Redesigning a minibinder against a Nitrospira response regulator domain

Our target was a response regulatory domain-containing protein from Nitrospira, possibly just one domain of it, with this sequence: MTDRTDEPNTRRILVIDDDPDIRRLLRLALEDAGNDVREAQEGEDGLAIARQEQCDLAIVDLFMPGKEGLETILALRRDMPQIKLIAMSGGSGHTDMLPAARSFGADQTIHKPYELDTLLTSIAALLSKH

We began with this 80-residue minibinder: PRRRRPRTPEERREDREEYALTPRIFRLLFEQLNIAKEALKATDPDSPEGKKYIAKIIKLLEAIVKTQEDFVAFLEDVLA

Predicted starting complex, target first:
């Protein structure tokens, strides 16, 4: 049985996004807010981290190289039923993946571009729910 | 007014990738829809669990409709 850290008010947040500038921005903002941050640049690596480190919330970019944003949402919900999931999409075509991500169990969906403060507020709200 | 320019080879490749994206999304949506429908069949639809499956089916159907609308819009843009 995998244990959870007992540290109050320290949450482990996984950022799965292939854009290093986005990962750096999010890491800095989330660490400043007191969170423990993990990063992955693709879905398969992110799933491995989430399984090994018991993350409380994952932020998943749906438009990653290697294609697997929606499949990553499905796998995270299947393997870690209590994880909070935020799906993000900034695709430029006609195809909007956010409705599918929500139907697959994403707790929130966010279209890029986004305001950082709004994202941080959403993360705090999701992490306060049990 | 904006003048239409000939599409580059890279833009045509991106169009083909967008065309291929929709079937992949539909496959995932229909797989999840079937799972939810089978789960509902094994559940009292008036129970809290049954109502959860019904809500999931509705969301999946709404996502399917949106995906179809996006695909039609893409095809209309390709034809223009």
């Amino acid at each position: 049985m995998t244990d959870r850290t007992d540290e109050p008010n320290t949450r482990r947040i996984l950022v799965i996004d292939d854009d290093p500038d986005i990962r750096r921005l999010l890491r800095l903002a989330l660490e400043d807010a007191g969170n423990d941050v993990r990063e992955a640049q693709e879905g398969e690596d992110g799933l491995a981290i989430a399984r090994q480190e018991q993350c409380d919330l994952a932020i998943v970019d749906l438009f990653m190289p290697g294609k697997e944003g929606l499949e990553t949402i499905l796998a995270l919900r299947r393997d870690m039923p209590q994880i909070k999931l935020i799906a993000m999409s900034g695709g430029s075509g006609h195809t909007d993946m956010l409705p599918a991500a929500r139907s697959f169990g994403a707790d929130q969906t966010i279209h890029k571009p986004y305001e950082l403060d709004t994202l941080l507020t959403s993360i705090a709200a999701l992490l306060s729910k049990h | 007014p904006r003048r239409r320019r000939p599409r580059t080879p890279e833009e045509r490749r991106e169009d083909r990738e967008e065309y291929a994206l929709t079937p992949r999304i539909f496959r995932l949506l229909f797989e999840q829809l079937n799972i939810a429908k089978e789960a509902l069949k094994a559940t009292d639809p008036d129970s809290p669990e049954g109502k959860k499956y019904i809500a999931k089916i509705i969301k999946l159907l709404e996502a399917i409709v949106k995906t179809q609308e996006d695909f039609v819009a893409f095809l209309e843009d390709v034809l223009a």

The site on the target had two parts. Its helices contributed Leu70, Glu71, Leu74, Met97, Pro99, Ala100, Arg102, Ser103 and Phe104, and its loops added Glu68 and the stretch of Gly93, His94, Thr95 and Asp96. The starting binder could not be placed on the target with any confidence.

All the structures, and the effects of every change, were computed rather than measured. In each round, a script altered the best design so far, which we will call the baseline.

Round 1. The binder was altered by K59M, in its second helix, where Lys59 had no dependable contacts because the complex itself was uncertain. Its predicted grip on the target was thereby tightened, and this became the baseline. Met59 lay against the target's Arg102 and Ser103. A lysine there would have brought one positive charge near another, so methionine probably helped by offering similar reach without the charge.

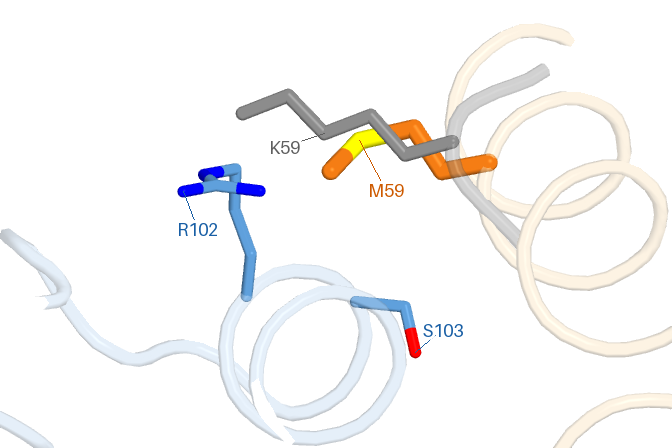
The K59M change beside target Arg102 and Ser103, with the old side chain in gray, the new one in orange and the target's residues in blue. These views use one predicted model apiece and draw its polar contacts as dashes; a bond that most other predictions lack is treated as absent in the text.

Round 2. Further along that helix came D70S. The binder's Asp70 had rested against target His94 and Thr95 and made a hydrogen bond to the backbone of Asp96. When the change was introduced into the baseline, predicted binding was weakened, and we kept the aspartate. The variant had no reliable placement. Serine is shorter and uncharged, and may have been unable to stand in for a carboxylate reaching the loop's backbone.

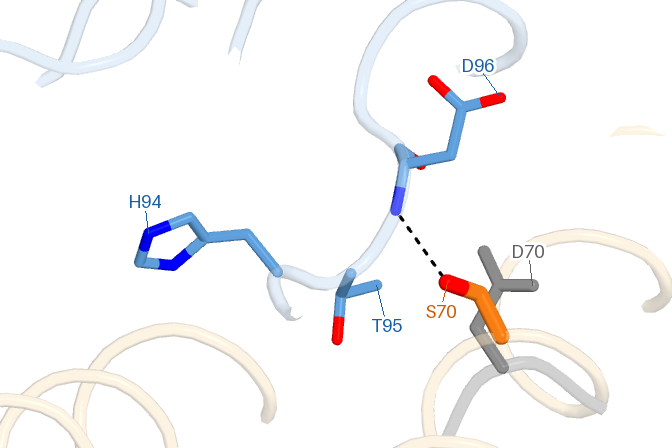
The D70S change with target His94, Thr95 and Asp96.

Round 3. Next were L28I and Q32V, both in the binder's first helix. Leu28 had touched target Leu70, Glu71 and Phe104, while Gln32 had touched Leu74 and Phe104. Following these changes, the modelled complex showed greatly impaired binding, and neither was kept. The binder's position became uncertain. Isoleucine and valine both branch close to the backbone, which can hinder packing and suits a helix less well, but this round could not separate their effects.

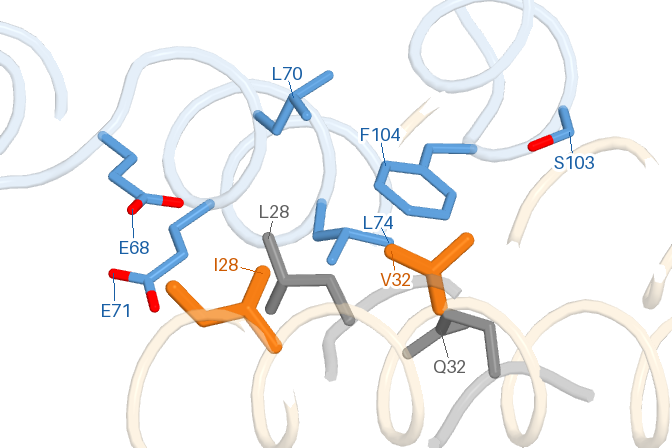
The L28I and Q32V changes, laid onto the earlier design's pose, near target Leu70, Glu71, Leu74 and Phe104.

Round 4. On the same helix, L29I was paired with Q32N. Leu29 had sat against target Ala100 and Phe104, and Gln32 against Leu74 and Phe104. Predicted affinity, with the baseline as reference, decreased sharply, so the baseline stood. No trustworthy arrangement emerged. One side chain had been reshaped and the other shortened, and either or both could have disturbed the fit around Phe104.

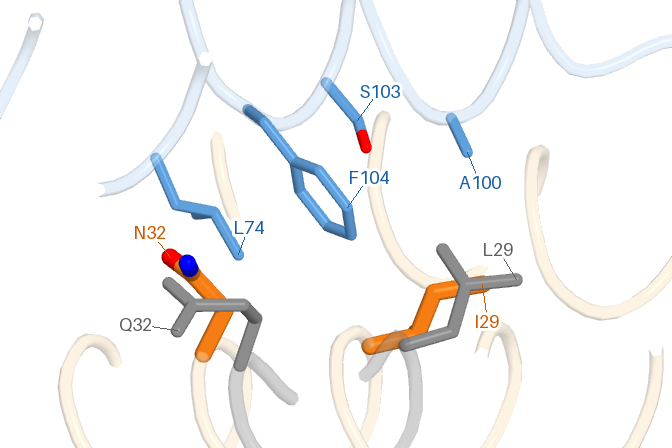
The L29I and Q32N changes near target Leu74, Ala100 and Phe104.

Round 5. The binder was altered by I25T, at a first-helix position that had nestled against target Leu70 and Met97. Its computed grip was thereby loosened a great deal, and Ile25 stayed. The model could no longer settle where the binder belonged. Threonine retains the branching of isoleucine but is smaller and carries a hydroxyl, probably a poor match for these oily neighbours.

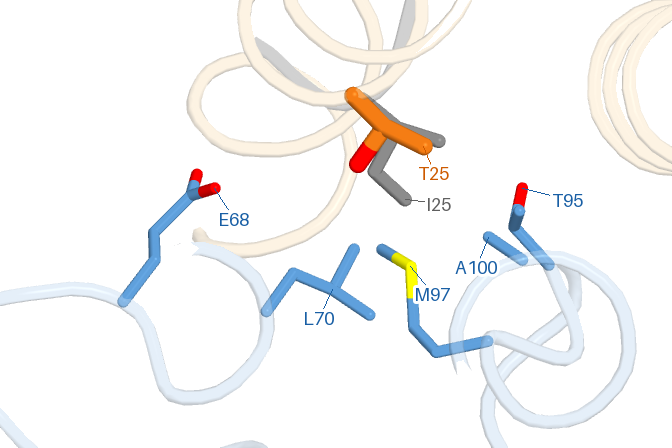
The I25T change with target residues including Leu70 and Met97.

Round 6. In the second helix, F74T replaced a ring that had leaned on the target's His94. When it was introduced into the baseline, predicted binding was weakened, and the change was set aside. Thr74 only grazed His94 and Thr95, and elsewhere the binder's Leu21 lost its contact with Thr95. The broad face of phenylalanine seemed to support the loop in a way that a small side chain could not.

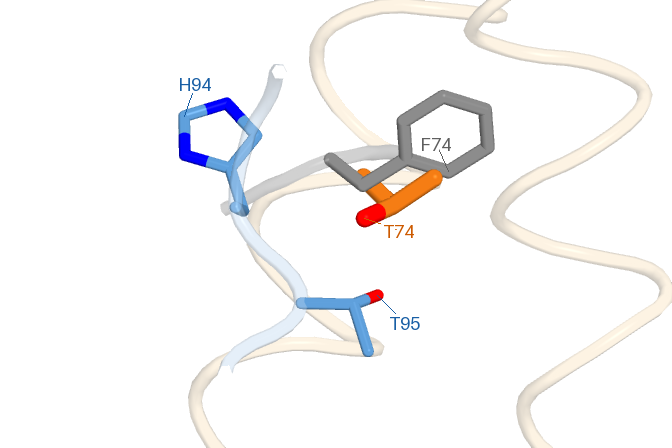
The F74T change beside target His94 and Thr95.

Round 7. Back in the first helix we had R27L, where Arg27 had formed a salt bridge with target Glu71. Following this change, the complex showed impaired binding in the prediction, and the arginine remained. The variant lacked a dependable binding mode. Leucine cannot pair with a carboxylate, so losing a positive charge near this acidic part of the target may have contributed.

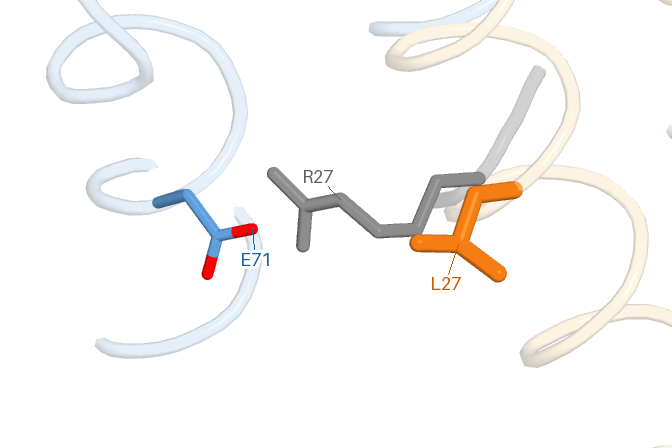
The R27L change with target Glu71.

Round 8. Here E18K in the first helix came with D70E in the second. The binder's Glu18 had made hydrogen bonds to the backbone of target His94 and Thr95, and to the Thr95 side chain. Asp70 had lain against both residues and bonded to the backbone of Asp96. Expected affinity relative to the baseline decreased steeply, and both changes were dropped. The complex was left unresolved. Reversing one charge and extending the other might each have upset the hold on the loop, so neither could be singled out.

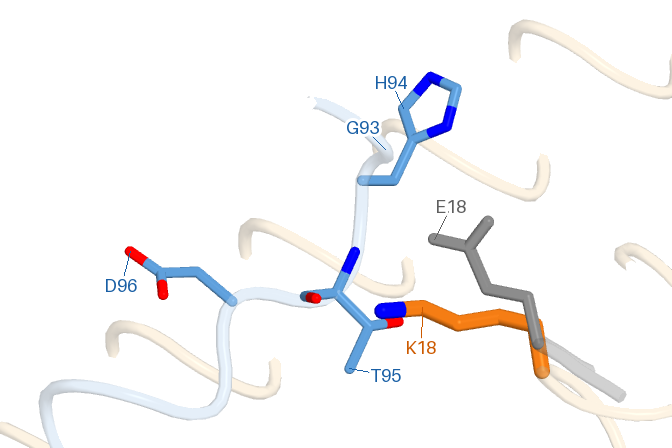
The E18K change, laid onto the earlier design's pose, with target Gly93, His94, Thr95 and Asp96.

Round 9. The binder was then altered by E18D alone, at the glutamate that had bonded to target His94 and Thr95. Its predicted grip was thereby loosened, and we retained Glu18. Again there was no secure placement. Aspartate has the same charge but is one carbon shorter, which suggested that the carboxylate also needed enough reach. Glutamate supplied both, whereas lysine and aspartate each lacked one.

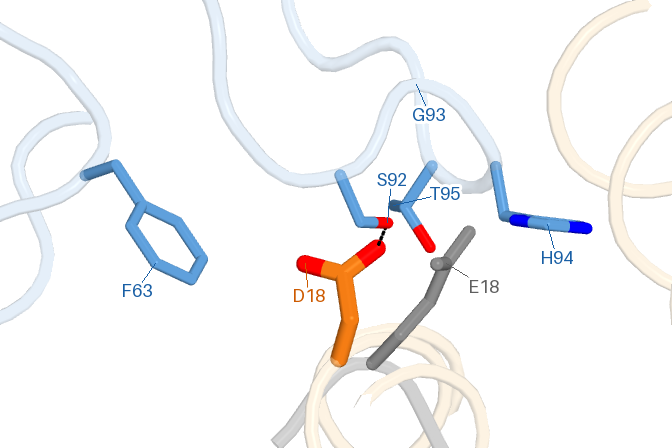
The E18D change near target Gly93, His94 and Thr95.

Round 10. The change P45M fell in a loop of the binder, where Pro45 had made no consistent contact with the target. When it was introduced into the baseline, computed binding was improved, and Met45 was carried forward alongside Met59. The methionine made no consistent contact either, so the interface did not explain the gain. Removing proline's constraint on the backbone might have let the helices settle differently, but that was conjecture.

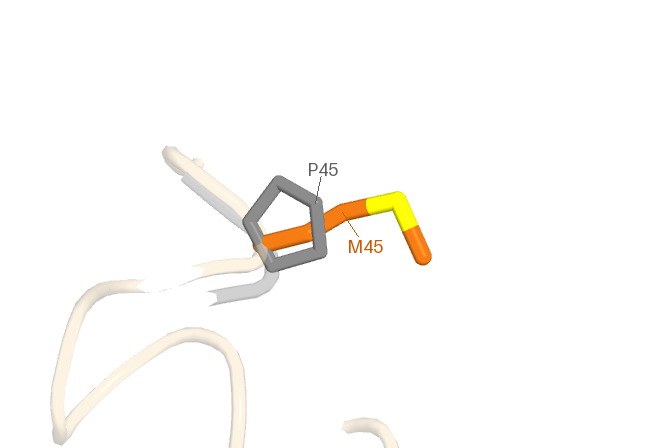
The P45M change, with no target residue close enough to be drawn.

Round 11. In the first helix, L21F replaced a leucine that had touched target Thr95 and Met97. Following this change, the modelled complex showed severely impaired binding, and Leu21 stayed. Phe21 still met Met97, but had traded Thr95 for Lys67, while the binder's Arg24 gained a salt bridge with target Glu71. The larger ring may have pushed the interface into a poorer fit, and a new salt bridge evidently did not compensate.

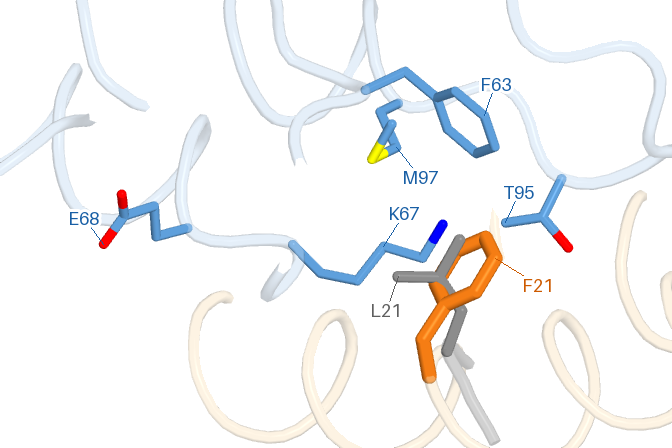
The L21F change with target residues including Lys67, Thr95 and Met97.

Round 12. We returned to the binder's Arg27 with R27W. In the current baseline, this arginine had no persistent contact with the target. Predicted affinity, against that baseline, decreased, and the change was discarded. Trp27 had no persistent contact either, leaving the loss without a direct explanation. Both leucine and tryptophan had removed the charge, so a looser attraction to the acidic surface was possible, but the earlier salt bridge could not be the whole story.

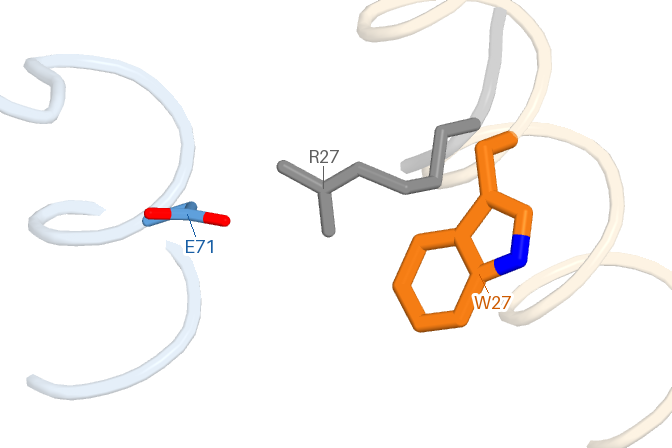
The R27W change near target Glu71.

Round 13. The binder was altered by Q32E in the first helix and L60I in the second. Gln32 had rested on target Leu74 and Phe104, and Leu60 on Ser103 and Phe104. Its predicted grip was thereby tightened, and both changes joined the baseline. Glu32 kept the same partners, while Ile60 merely brushed Ser103. Glutamate preserves the length of glutamine, unlike valine or asparagine, which may explain why that packing survived. The contacts did not account for the gain, however, and neither change could take the credit alone.

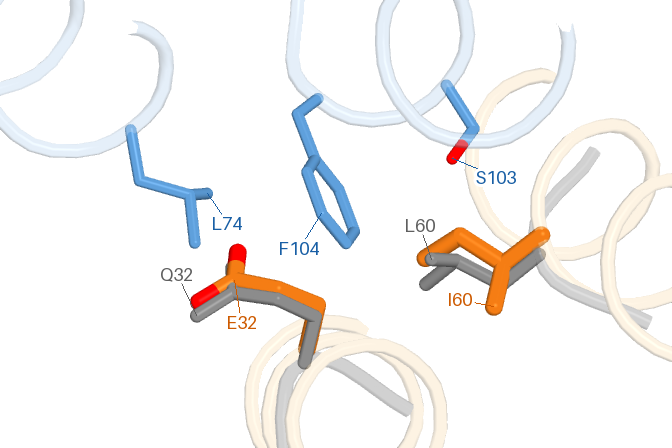
The Q32E and L60I changes with target Leu74, Ser103 and Phe104.

Round 14. Now L28I was tried by itself, at the binder's leucine that touched target Leu70, Glu71 and Phe104. When it was introduced into the baseline, predicted binding was greatly weakened, so Leu28 remained. Ile28 kept Glu71 and Phe104 but met Leu74 in place of Leu70. The two side chains are isomers, which pointed to shape as the likely cause. This change might also have been enough to explain round 3, although the baseline had since changed.

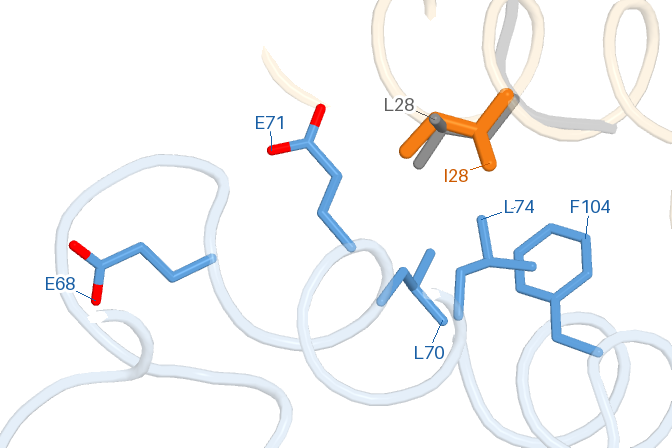
The L28I change among target Leu70, Glu71, Leu74 and Phe104.

Round 15. The changes E32A and D70E came together, one on each binder helix. Glu32 had lain against target Leu74 and Phe104, while Asp70 had touched His94 and Thr95 and bonded to the backbone of Asp96. Following these changes, the computed complex showed heavily impaired binding, and we kept neither. Confidence in the placement was lost. Alanine may have left a gap, or glutamate may have overshot the loop, but neither had been tested alone.

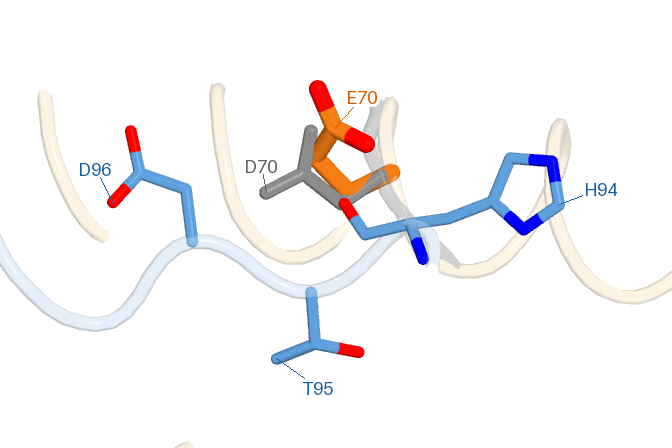
The D70E change, laid onto the earlier design's pose, with target His94, Thr95 and Asp96.

Round 16. In the first helix, I35L replaced an isoleucine with no regular contact with the target. Predicted affinity, with the baseline as reference, was roughly maintained, and the baseline stayed as it was. Leu35 made only glancing contact with target Arg78. This position probably lay at the rim of the interface, where branching mattered little.

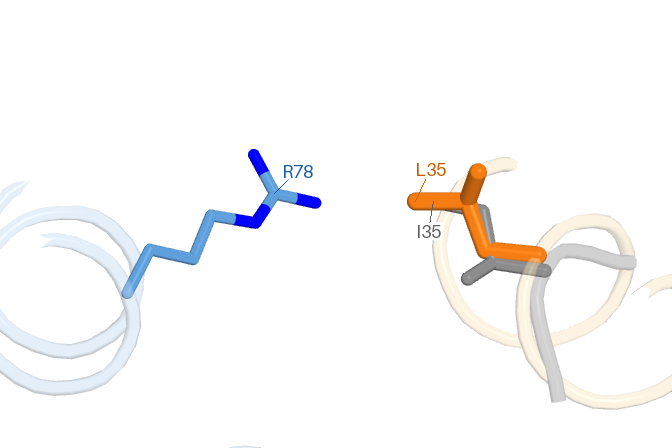
The I35L change beside target Arg78.

The best design overall came from round 13 and carried Q32E, P45M, K59M and L60I. It was predicted to bind far better than the start, with a confidently modelled interface. Its sequence was: PRRRRPRTPEERREDREEYALTPRIFRLLFEELNIAKEALKATDMDSPEGKKYIAKIIMILEAIVKTQEDFVAFLEDVLA

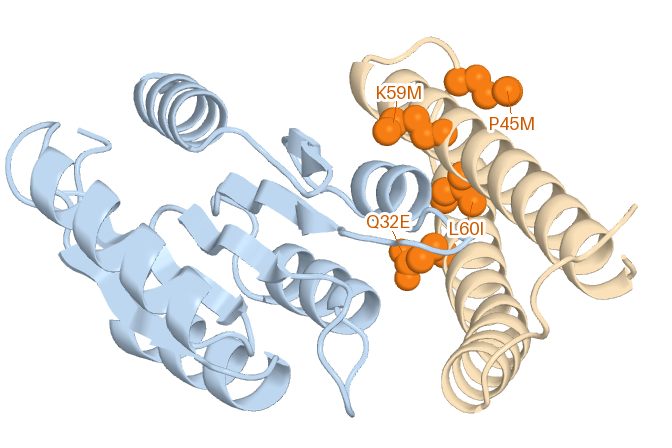
The whole final complex, with the target in pale blue, the binder in pale orange and the side chains that differ from the start as orange spheres.

So what did this target want from a binder? First, the predictions favored closely fitted hydrophobic side chains along the first helix: Leu21 on target Met97, Ile25 on Leu70 and Met97, Leu28 on Leu70, Glu71 and Phe104, and Leu29 on Ala100 and Phe104. Beside them, the binder's Glu32 lay along Leu74 and Phe104. Its length appeared useful, though positions 29 and 32 were only ever changed in pairs of changes.

Second, they favored carboxylates of particular lengths at the target's loop, with binder Glu18 bonding to His94 and Thr95, and Asp70 to the backbone of Asp96. The ring of binder Phe74 supported His94, as did the untested Asp77. Third, they favored uncharged Met59 beside target Arg102 and Ser103. Other untested binder residues completed the interface, with Arg24 forming a salt bridge to target Glu68, and Ala63 and Lys66 resting on Pro99. Arg27 and Met45 were preferred without lasting contacts to explain why.

The predictions argued against a bulky ring at binder position 21, a small polar residue at 25 or 74, isoleucine at 28, hydrophobic replacements at 27, lysine at 59, and shorter side chains at 18 or 70. At the heart of this modelled interface, even one carbon removed or one branch moved was costly.